Scientist: The surface this binder covers is a stretch of helices on a Sel1 repeat protein from Anaerovibrio lipolyticus, rich in aromatic side chains and edged with charges, plus a greasy C-terminal tail.

The target is: MAKLMKDQIRELDNKSAEECLSLAGQLDDDKDKFECYRRSAELGNPQGQYKTGFYYWNGFGVEADRTKAIEWYIKAAQQEYREALYVLSHAINYSDLQDDTVESLAKSDNLKAQIVLADRQYNDGNYTESFLLV

The starting design, a 91-residue minibinder, is: SEEARREYREVLREARGLDFFFFEVAVEKFGADLSKMSREERLEMFEKVKPYASPSQVARFERLLARLRELERELDRDGDRDRDRDRDRDR

This is the structural model for those sequences.
Amino acid sequence: MAKLMKDQIRELDNKSAEECLSLAGQLDDDKDKFECYRRSAELGNPQGQYKTGFYYWNGFGVEADRTKAIEWYIKAAQQEYREALYVLSHAINYSDLQDDTVESLAKSDNLKAQIVLADRQYNDGNYTESFLLV
Amino acid sequence: SEEARREYREVLREARGLDFFFFEVAVEKFGADLSKMSREERLEMFEKVKPYASPSQVARFERLLARLRELERELDRDGDRDRDRDRDRDR
Repeated sequence: MAKLMKDQIRELDNKSAEECLSLAGQLDDDKDKFECYRRSAELGNPQGQYKTGFYYWNGFGVEADRTKAIEWYIKAAQQEYREALYVLSHAINYSDLQDDTVESLAKSDNLKAQIVLADRQYNDGNYTESFLLV
Repeated sequence: SEEARREYREVLREARGLDFFFFEVAVEKFGADLSKMSREERLEMFEKVKPYASPSQVARFERLLARLRELERELDRDGDRDRDRDRDRDR
């Protein structure tokens, strides 16, 4: 099973974005999962883009990089992926970001628009059930 | 007060964001299914999630929860006072 799945990872270039996501869900190794999510993201799938950002933010399977995480979240949010919009508007404390990350993000006119859109979604209602709140 | 209500909304918004973020870690690393978990089980899951989450985000989340409790107590007192002041059978 693990050997067969590693053979599938070697053939990622032949898979659709959705096939890459499906494979990532079956894997256990973070680096292998990241490569599958990243390939899905490169093919334009918004869930793949969100998961790639999630992995960069937390350092799962890749060295943590908050700038790259937010850039991927923005790409997913530009496709109106709700989880990416929610994270950008609610979960990231921009005052804690390093100056070089802030400078990179300031070059993106879309960050302000995505934060405004996500705030509107929050004000229209909650997206998900609480995990630890309530 | 209006200031307390505004802060409550702002703190709650960030707390919900981090709550969702930790839920996503729980799903990704442990296959969590909230519909099958009690509150006690969710708290136990959070302890398993913490090593995979940013320590600064965990610390911030815990501070936000404490602040929410403070604000909820303040708002309960304000609501009781407002309800008492607005109670007027003769008006």

Colleague: Every structure and effect here is computed, from how a predicted interface is rated, and none is measured. The binder's first helix makes most of the contacts. Each mutant is compared with the template, the best design so far, and replacements are always in the binder.

Scientist: A15, in the first helix, rests against target L133. A15L: keep or toss, binding-wise?

Colleague: Toss; predicted binding worsens. Leucine still meets L133, but binder R13 loses its bonds to target S89 and D119, and binder S54 lets go of target R66. The extra bulk may nudge the helix without adding useful contact.

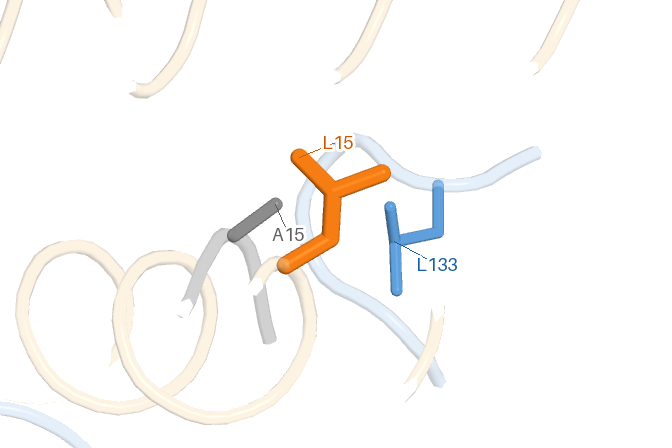
A15L beside target L133, with the old side chain gray, the new one orange and target residues blue. Here and below, any dashes link polar atoms that lie close in one sampled model; only those that persist from model to model count as bonds in the text.

Scientist: L12 grazes target L133, K29 pairs with target D30 and leans on F60, and R42 hydrogen-bonds to the target's S130 backbone and touches F131. I'm worried L12I, K29D and R42E might wreck binding. Should I be?

Colleague: Yes, binding is predicted to worsen greatly, and no reliable complex emerges. Aspartate could repel D30, and glutamate cannot donate arginine's hydrogen bond, but their effects can't be separated.

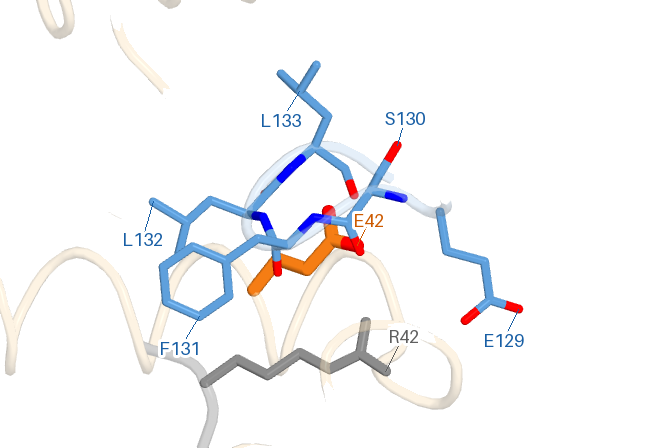
R42E, laid onto the template's pose, near target S130, F131 and L132.

Scientist: R16 hydrogen-bonds to target Y122 and lies against L133. Would ordering R16L give me a better binder?

Colleague: No, a far worse one by prediction, with no dependable placement. Leucine's side chain cannot hydrogen-bond, so this position may need a polar tip.

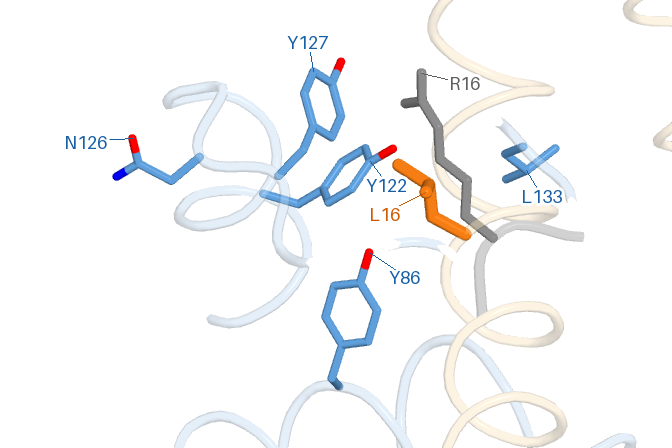
R16L with target Y122, Y127 and L133.

Scientist: L18 brushes target A91, F22 touches target F131, and K29 has its salt bridge to D30. Do L18Y, F22L and K29I reduce the binder's hold?

Colleague: Yes, the modelled hold is sharply reduced, and the position is uncertain. Isoleucine cannot pair with D30, though the larger ring at 18 or the lost ring at 22 could also matter.

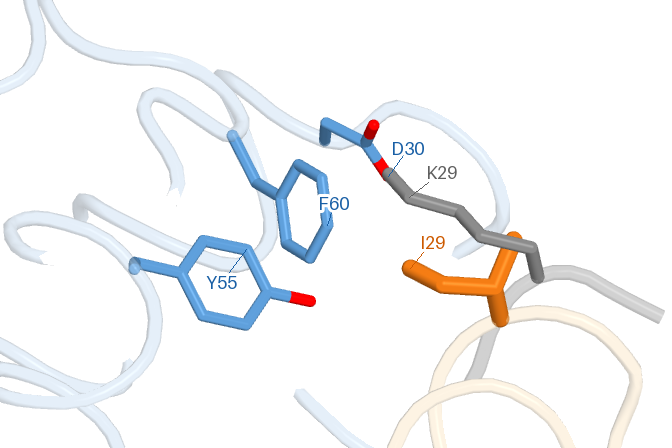
K29I near target D30, Y55 and F60.

Scientist: E24 hydrogen-bonds to target Y50 and sits against F54. Is E24K something I'd regret ordering?

Colleague: Probably; predicted binding gets much worse, leaving no trustworthy arrangement. Lysine cannot accept a hydrogen bond from Y50, and it may bring positive charge too near target K51.

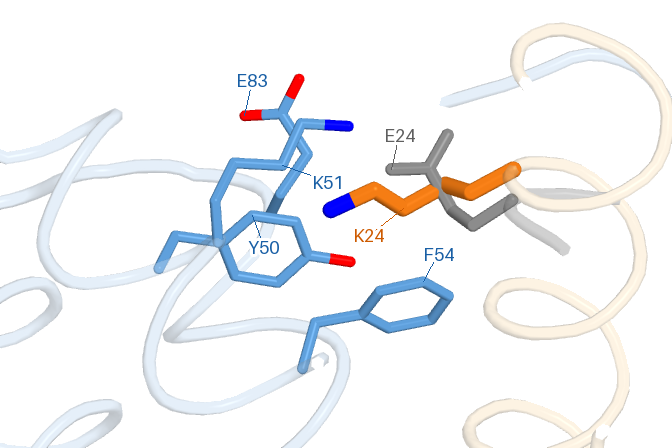
E24K, laid onto the template's pose, with target Y50, K51 and F54.

Scientist: R9 has no consistent partner, G17 skims target Y86, H90 and A91, and L68 skims target L133. R9A, G17Q and L68G: keep or toss?

Colleague: Toss; computed binding declines. Q17 settles against A91, while A9 and G68 have no lasting contacts. The binder shifts, its E28 gaining target Y37 and its R13 losing target S89, H90 and D119. Glutamine might crowd the interface, or glycine might loosen the third helix.

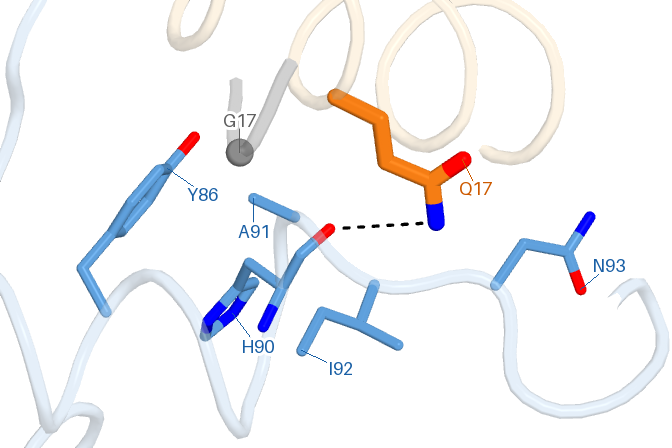
G17Q beside target Y86, H90 and A91.

Scientist: F20 nestles among target E83, Y86, V87 and T128. I'm worried F20W might ruin binding. Should I be?

Colleague: No, the prediction leaves binding about the same, so the template stays. Tryptophan hydrogen-bonds to target Y50 and contacts F54, W57, Y73, Y86, V87 and A91. However, binder R13 loses target H90 and D119, and binder V25 loses target F54. A larger ring apparently fits, with gains and losses cancelling.

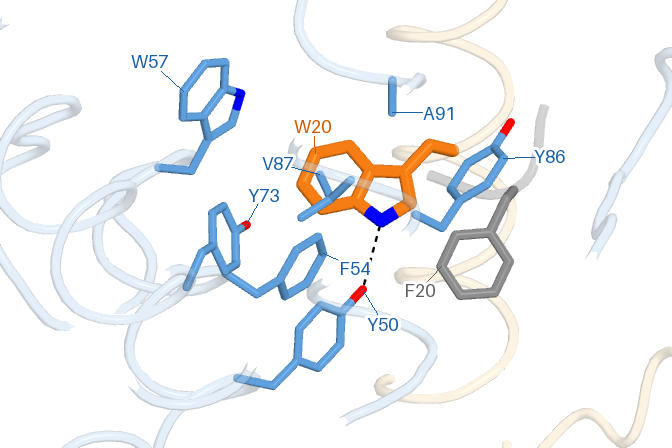
F20W among target Y50, F54, W57, Y73, Y86, V87 and A91.

Scientist: L12 only grazes target L133, while R13 engages target S89, H90 and D119. Would L12I with R13L give me a better binder?

Colleague: No, a worse one is expected. I12 still grazes L133, and L13 touches H90 and D119 without arginine's hydrogen bond or salt bridge. Binder S56 gains bonds to target N93 and D96, seemingly not enough. A greasy side chain beside an aspartate is a plausible cost, though it isn't tested alone.

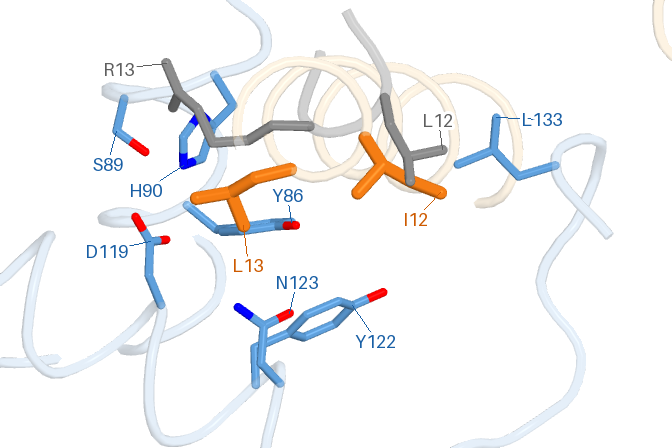
R13L and L12I with target S89, H90, D119 and L133.

Scientist: R16 bonds to target Y122, F20 sits by target Y86 and V87, and R42 bonds to the target's tail. Do R16G, F20R and R42L weaken the hold?

Colleague: Yes, the predicted hold falls steeply, with no credible docking. Together they remove hydrogen-bonding groups and put a charge in a largely nonpolar site. Glycine may also destabilize the helix.

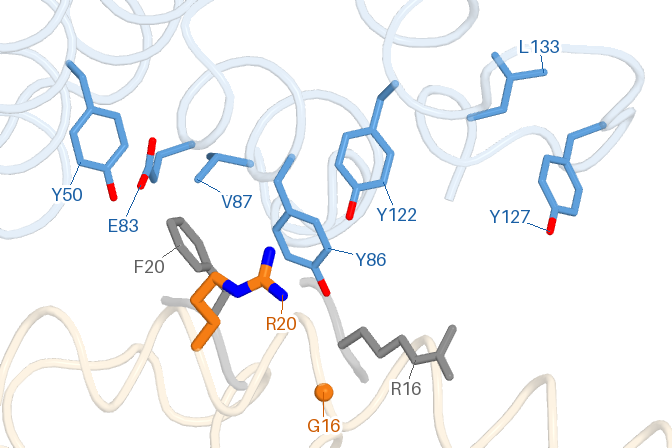
F20R and R16G near target Y86, V87, Y122 and L133.

Scientist: Suppose R16 stays, and only F20, by target Y86 and V87, and R42, by target S130 and F131, change. Would I regret F20R with R42A?

Colleague: Probably; modelled binding is much worse, and again the placement is unreliable. So the damage doesn't require losing R16. Arginine may suit the site at 20 poorly, but the loss of R42 could equally be responsible.

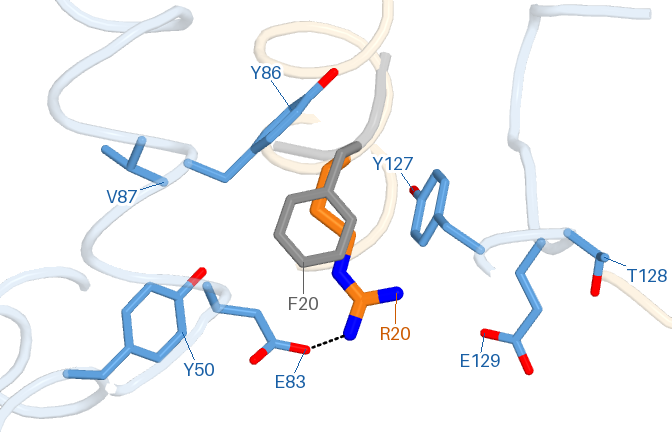
F20R with target E83, Y86, V87 and T128.

Scientist: A26 touches target F131, and K29 meets target D30 and F60. A26F and K29R: keep or toss?

Colleague: Toss; binding is predicted to worsen. F26 still touches F131, and R29 keeps the D30 salt bridge but leaves F60. Binder M45 and F61 lose target F131 and L133, respectively, so the new ring may crowd the tail.

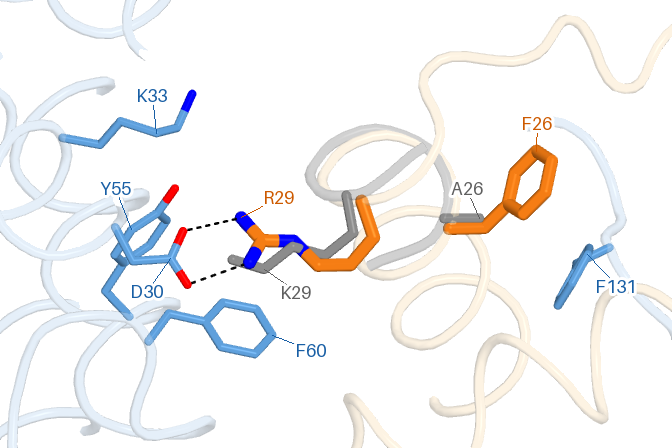
K29R and A26F with target D30, F60 and F131.

Scientist: R13 reaches target S89, H90 and D119, and R39 hydrogen-bonds to the target's L132 backbone. Should I worry that R13Y and R39V might wreck binding?

Colleague: Yes, predicted binding drops so far that no clear complex forms. Tyrosine cannot make the salt bridge, nor valine the side-chain hydrogen bond. Either loss could contribute.

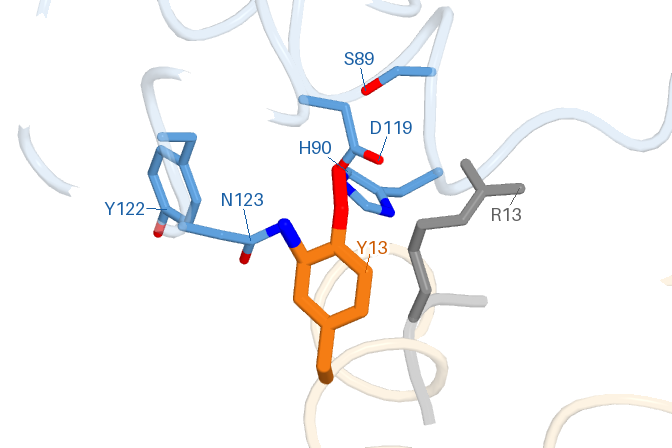
R13Y near target S89, H90 and D119.

Scientist: R16 contacts target Y122 and L133, and D19 lies along target F131, L132 and L133, hydrogen-bonding to their backbone. Would ordering R16Q with D19Q give me a better binder?

Colleague: Yes, a better one by prediction, and it becomes the template. The binder shifts. Q16 touches target E129 and bonds to its backbone, while Q19 bonds to the backbone of F131 and L133. Binder R13 and E14 gain hydrogen bonds to target H90 and N93, respectively.

Glutamine both donates and accepts hydrogen bonds, which probably suits exposed backbone. Neither replacement gets sole credit, but position 16 can evidently do without a positive charge in this pairing.

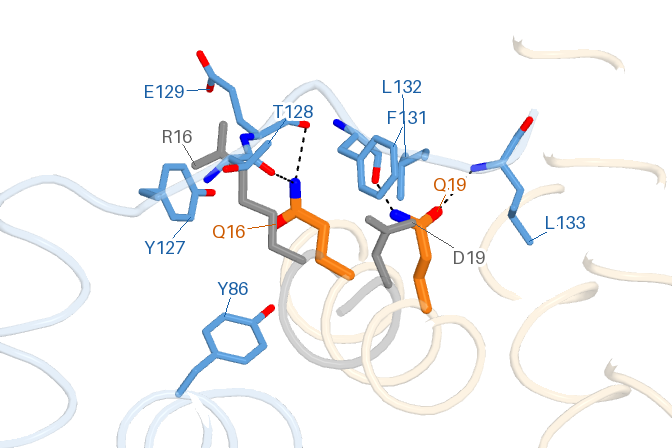
D19Q and R16Q along target E129, F131, L132 and L133.

Scientist: In this template, E28 forms salt bridges with target K33 and K51, hydrogen-bonds to Y37 and Y55, and touches F54. R42 rests on target F131. Do E28R and R42Y reduce the hold?

Colleague: Yes, the computed hold is greatly reduced, with no believable pose. Arginine at 28 would face the lysines and probably be repelled, though R42Y may add to the harm.

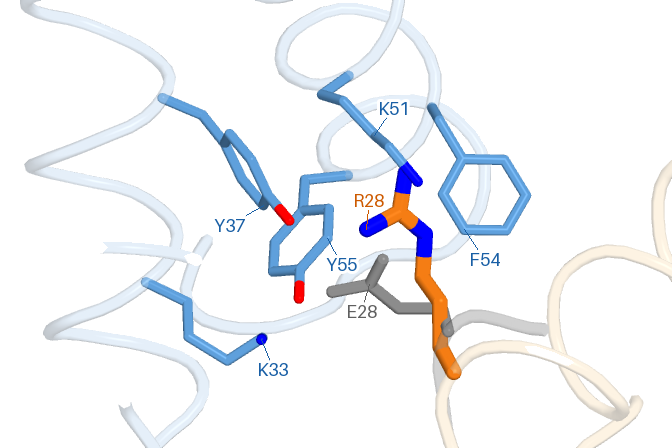
E28R, laid onto the template's pose, with target K33, Y37, K51 and Y55.

Scientist: Take E28 alone, with those same lysine and tyrosine partners. Would I regret E28Y?

Colleague: Probably; predicted binding is far worse, and the binder finds no definite seat. Even a neutral replacement is costly, suggesting that this site wants a carboxylate, although the ring's bulk may hurt too.

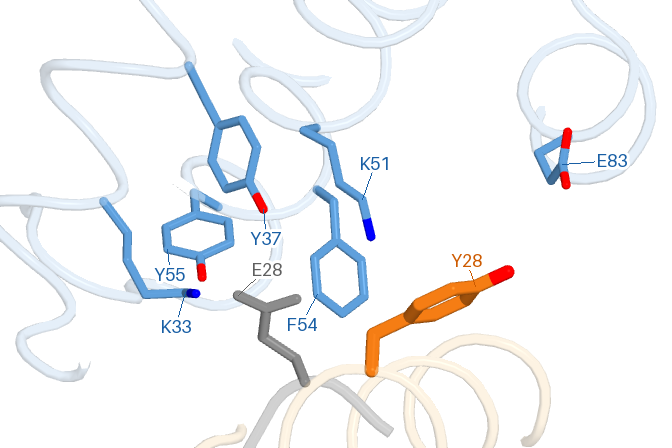
E28Y among target K33, Y37, K51, F54 and Y55.

Scientist: F23 lies against target F131 and L133, and F61, in the third helix, against L133. F23Y and F61Y: keep or toss?

Colleague: Toss; modelled binding worsens greatly. Y23 has no stable contact and Y61 only brushes L133. Binder R13 and E14 also lose target D119 and N93. The added hydroxyls may be hard to bury around the greasy tail, though which matters more is unresolved.

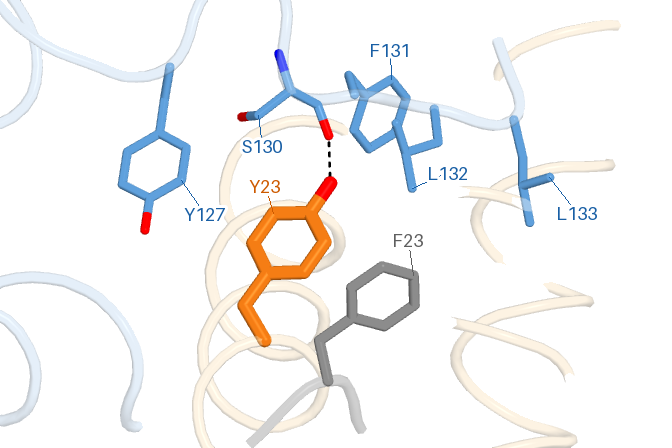
F23Y near target F131, L132 and L133.

Scientist: Y52 leans on target F60, while the binder's loop residues S54 and D86 have no regular partners. I'm worried Y52V, S54N and D86P might wreck binding. Should I be?

Colleague: No, they should enhance it, according to the prediction, and this mutant becomes the template. V52 hardly reaches F60, N54 hydrogen-bonds to target R66, and P86 stays off the interface. Binder R42 gains target L133, yet R13 loses target H90 and D119, so that salt bridge appears dispensable here. Asparagine's reach may help, but the contacts don't clearly explain the gain.

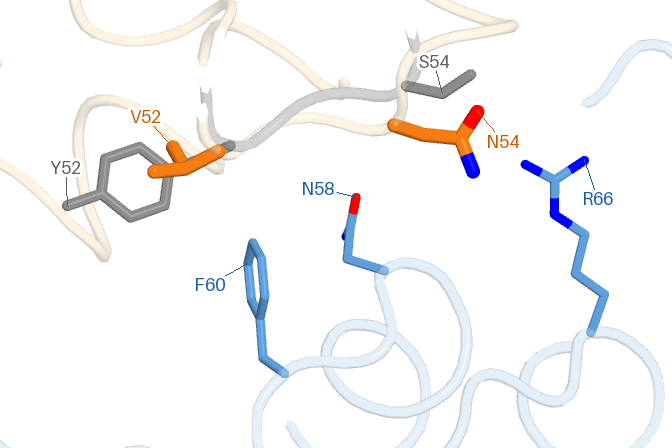
S54N and Y52V near target N58, F60 and R66.

Scientist: F21 now sits against target W57, V87, A91 and I92. Would ordering F21M give me a better binder?

Colleague: Yes, a better binder is predicted, so it carries forward. Methionine contacts target F54, W57 and V87. Binder R13, L18 and L43 pick up target H90, A91 and L133, respectively, although binder R42 loses a hydrogen bond to the tail. A flexible nonpolar chain may fit this hollow better than a rigid ring.

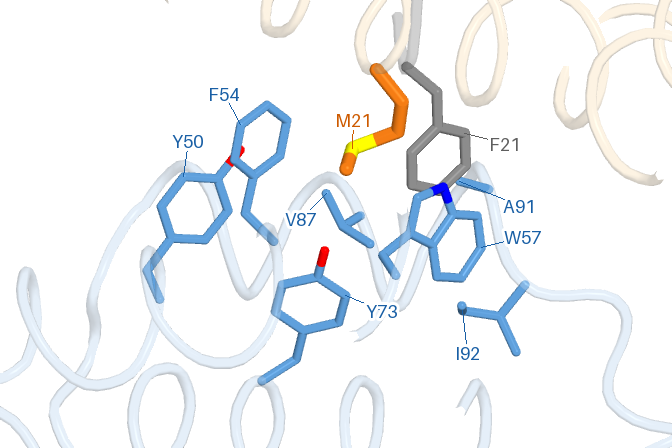
F21M among target F54, W57, V87, A91 and I92.

Scientist: Which design comes out best overall?

Colleague: That last mutant, carrying R16Q, D19Q, F21M, Y52V, S54N and D86P. Its modelled interface is confident, and its predicted binding is far better than the starting design's.

Its sequence is: SEEARREYREVLREAQGLQFMFFEVAVEKFGADLSKMSREERLEMFEKVKPVANPSQVARFERLLARLRELERELDRDGDRDRDRPRDRDR

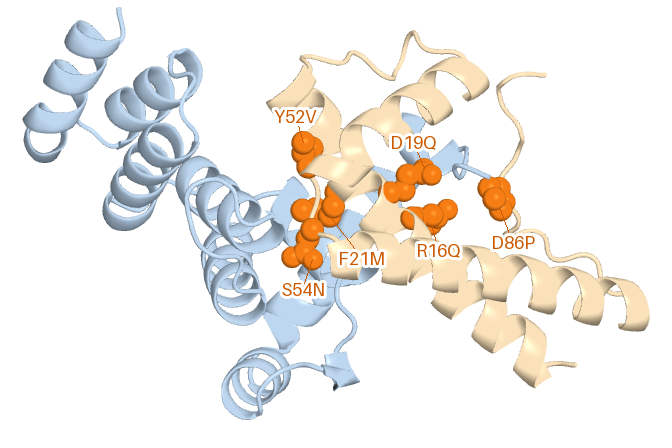
The whole final complex, with the target pale blue, the binder pale orange and side chains that differ from the start as orange spheres.

Scientist: So what does this target want from a binder?

Colleague: The predictions favor a helix with nonpolar side chains against the target's F54, W57, Y86 and V87: an aromatic ring at binder position 20 and methionine at 21. They favor acids at 24, for target Y50, and at 28, for target K33, K51 and Y55. Binder K29 pairs with target D30, though its contribution is never isolated.

For the target's tail, they favor glutamines at binder 16 and 19 together, with Q19 bonding to the backbone and binder F23, L43 and F46 covering L133. In the binder's loop, N54 ends up bonded to the target's W57 backbone.

They disfavor leucine at 15 or 16, lysine at 24, tyrosine at 28, and tyrosines at 23 and 61 together. Arginine at 20 and replacements of R13 or R42 also fare poorly, but those appear only in combinations, so they are weaker warnings.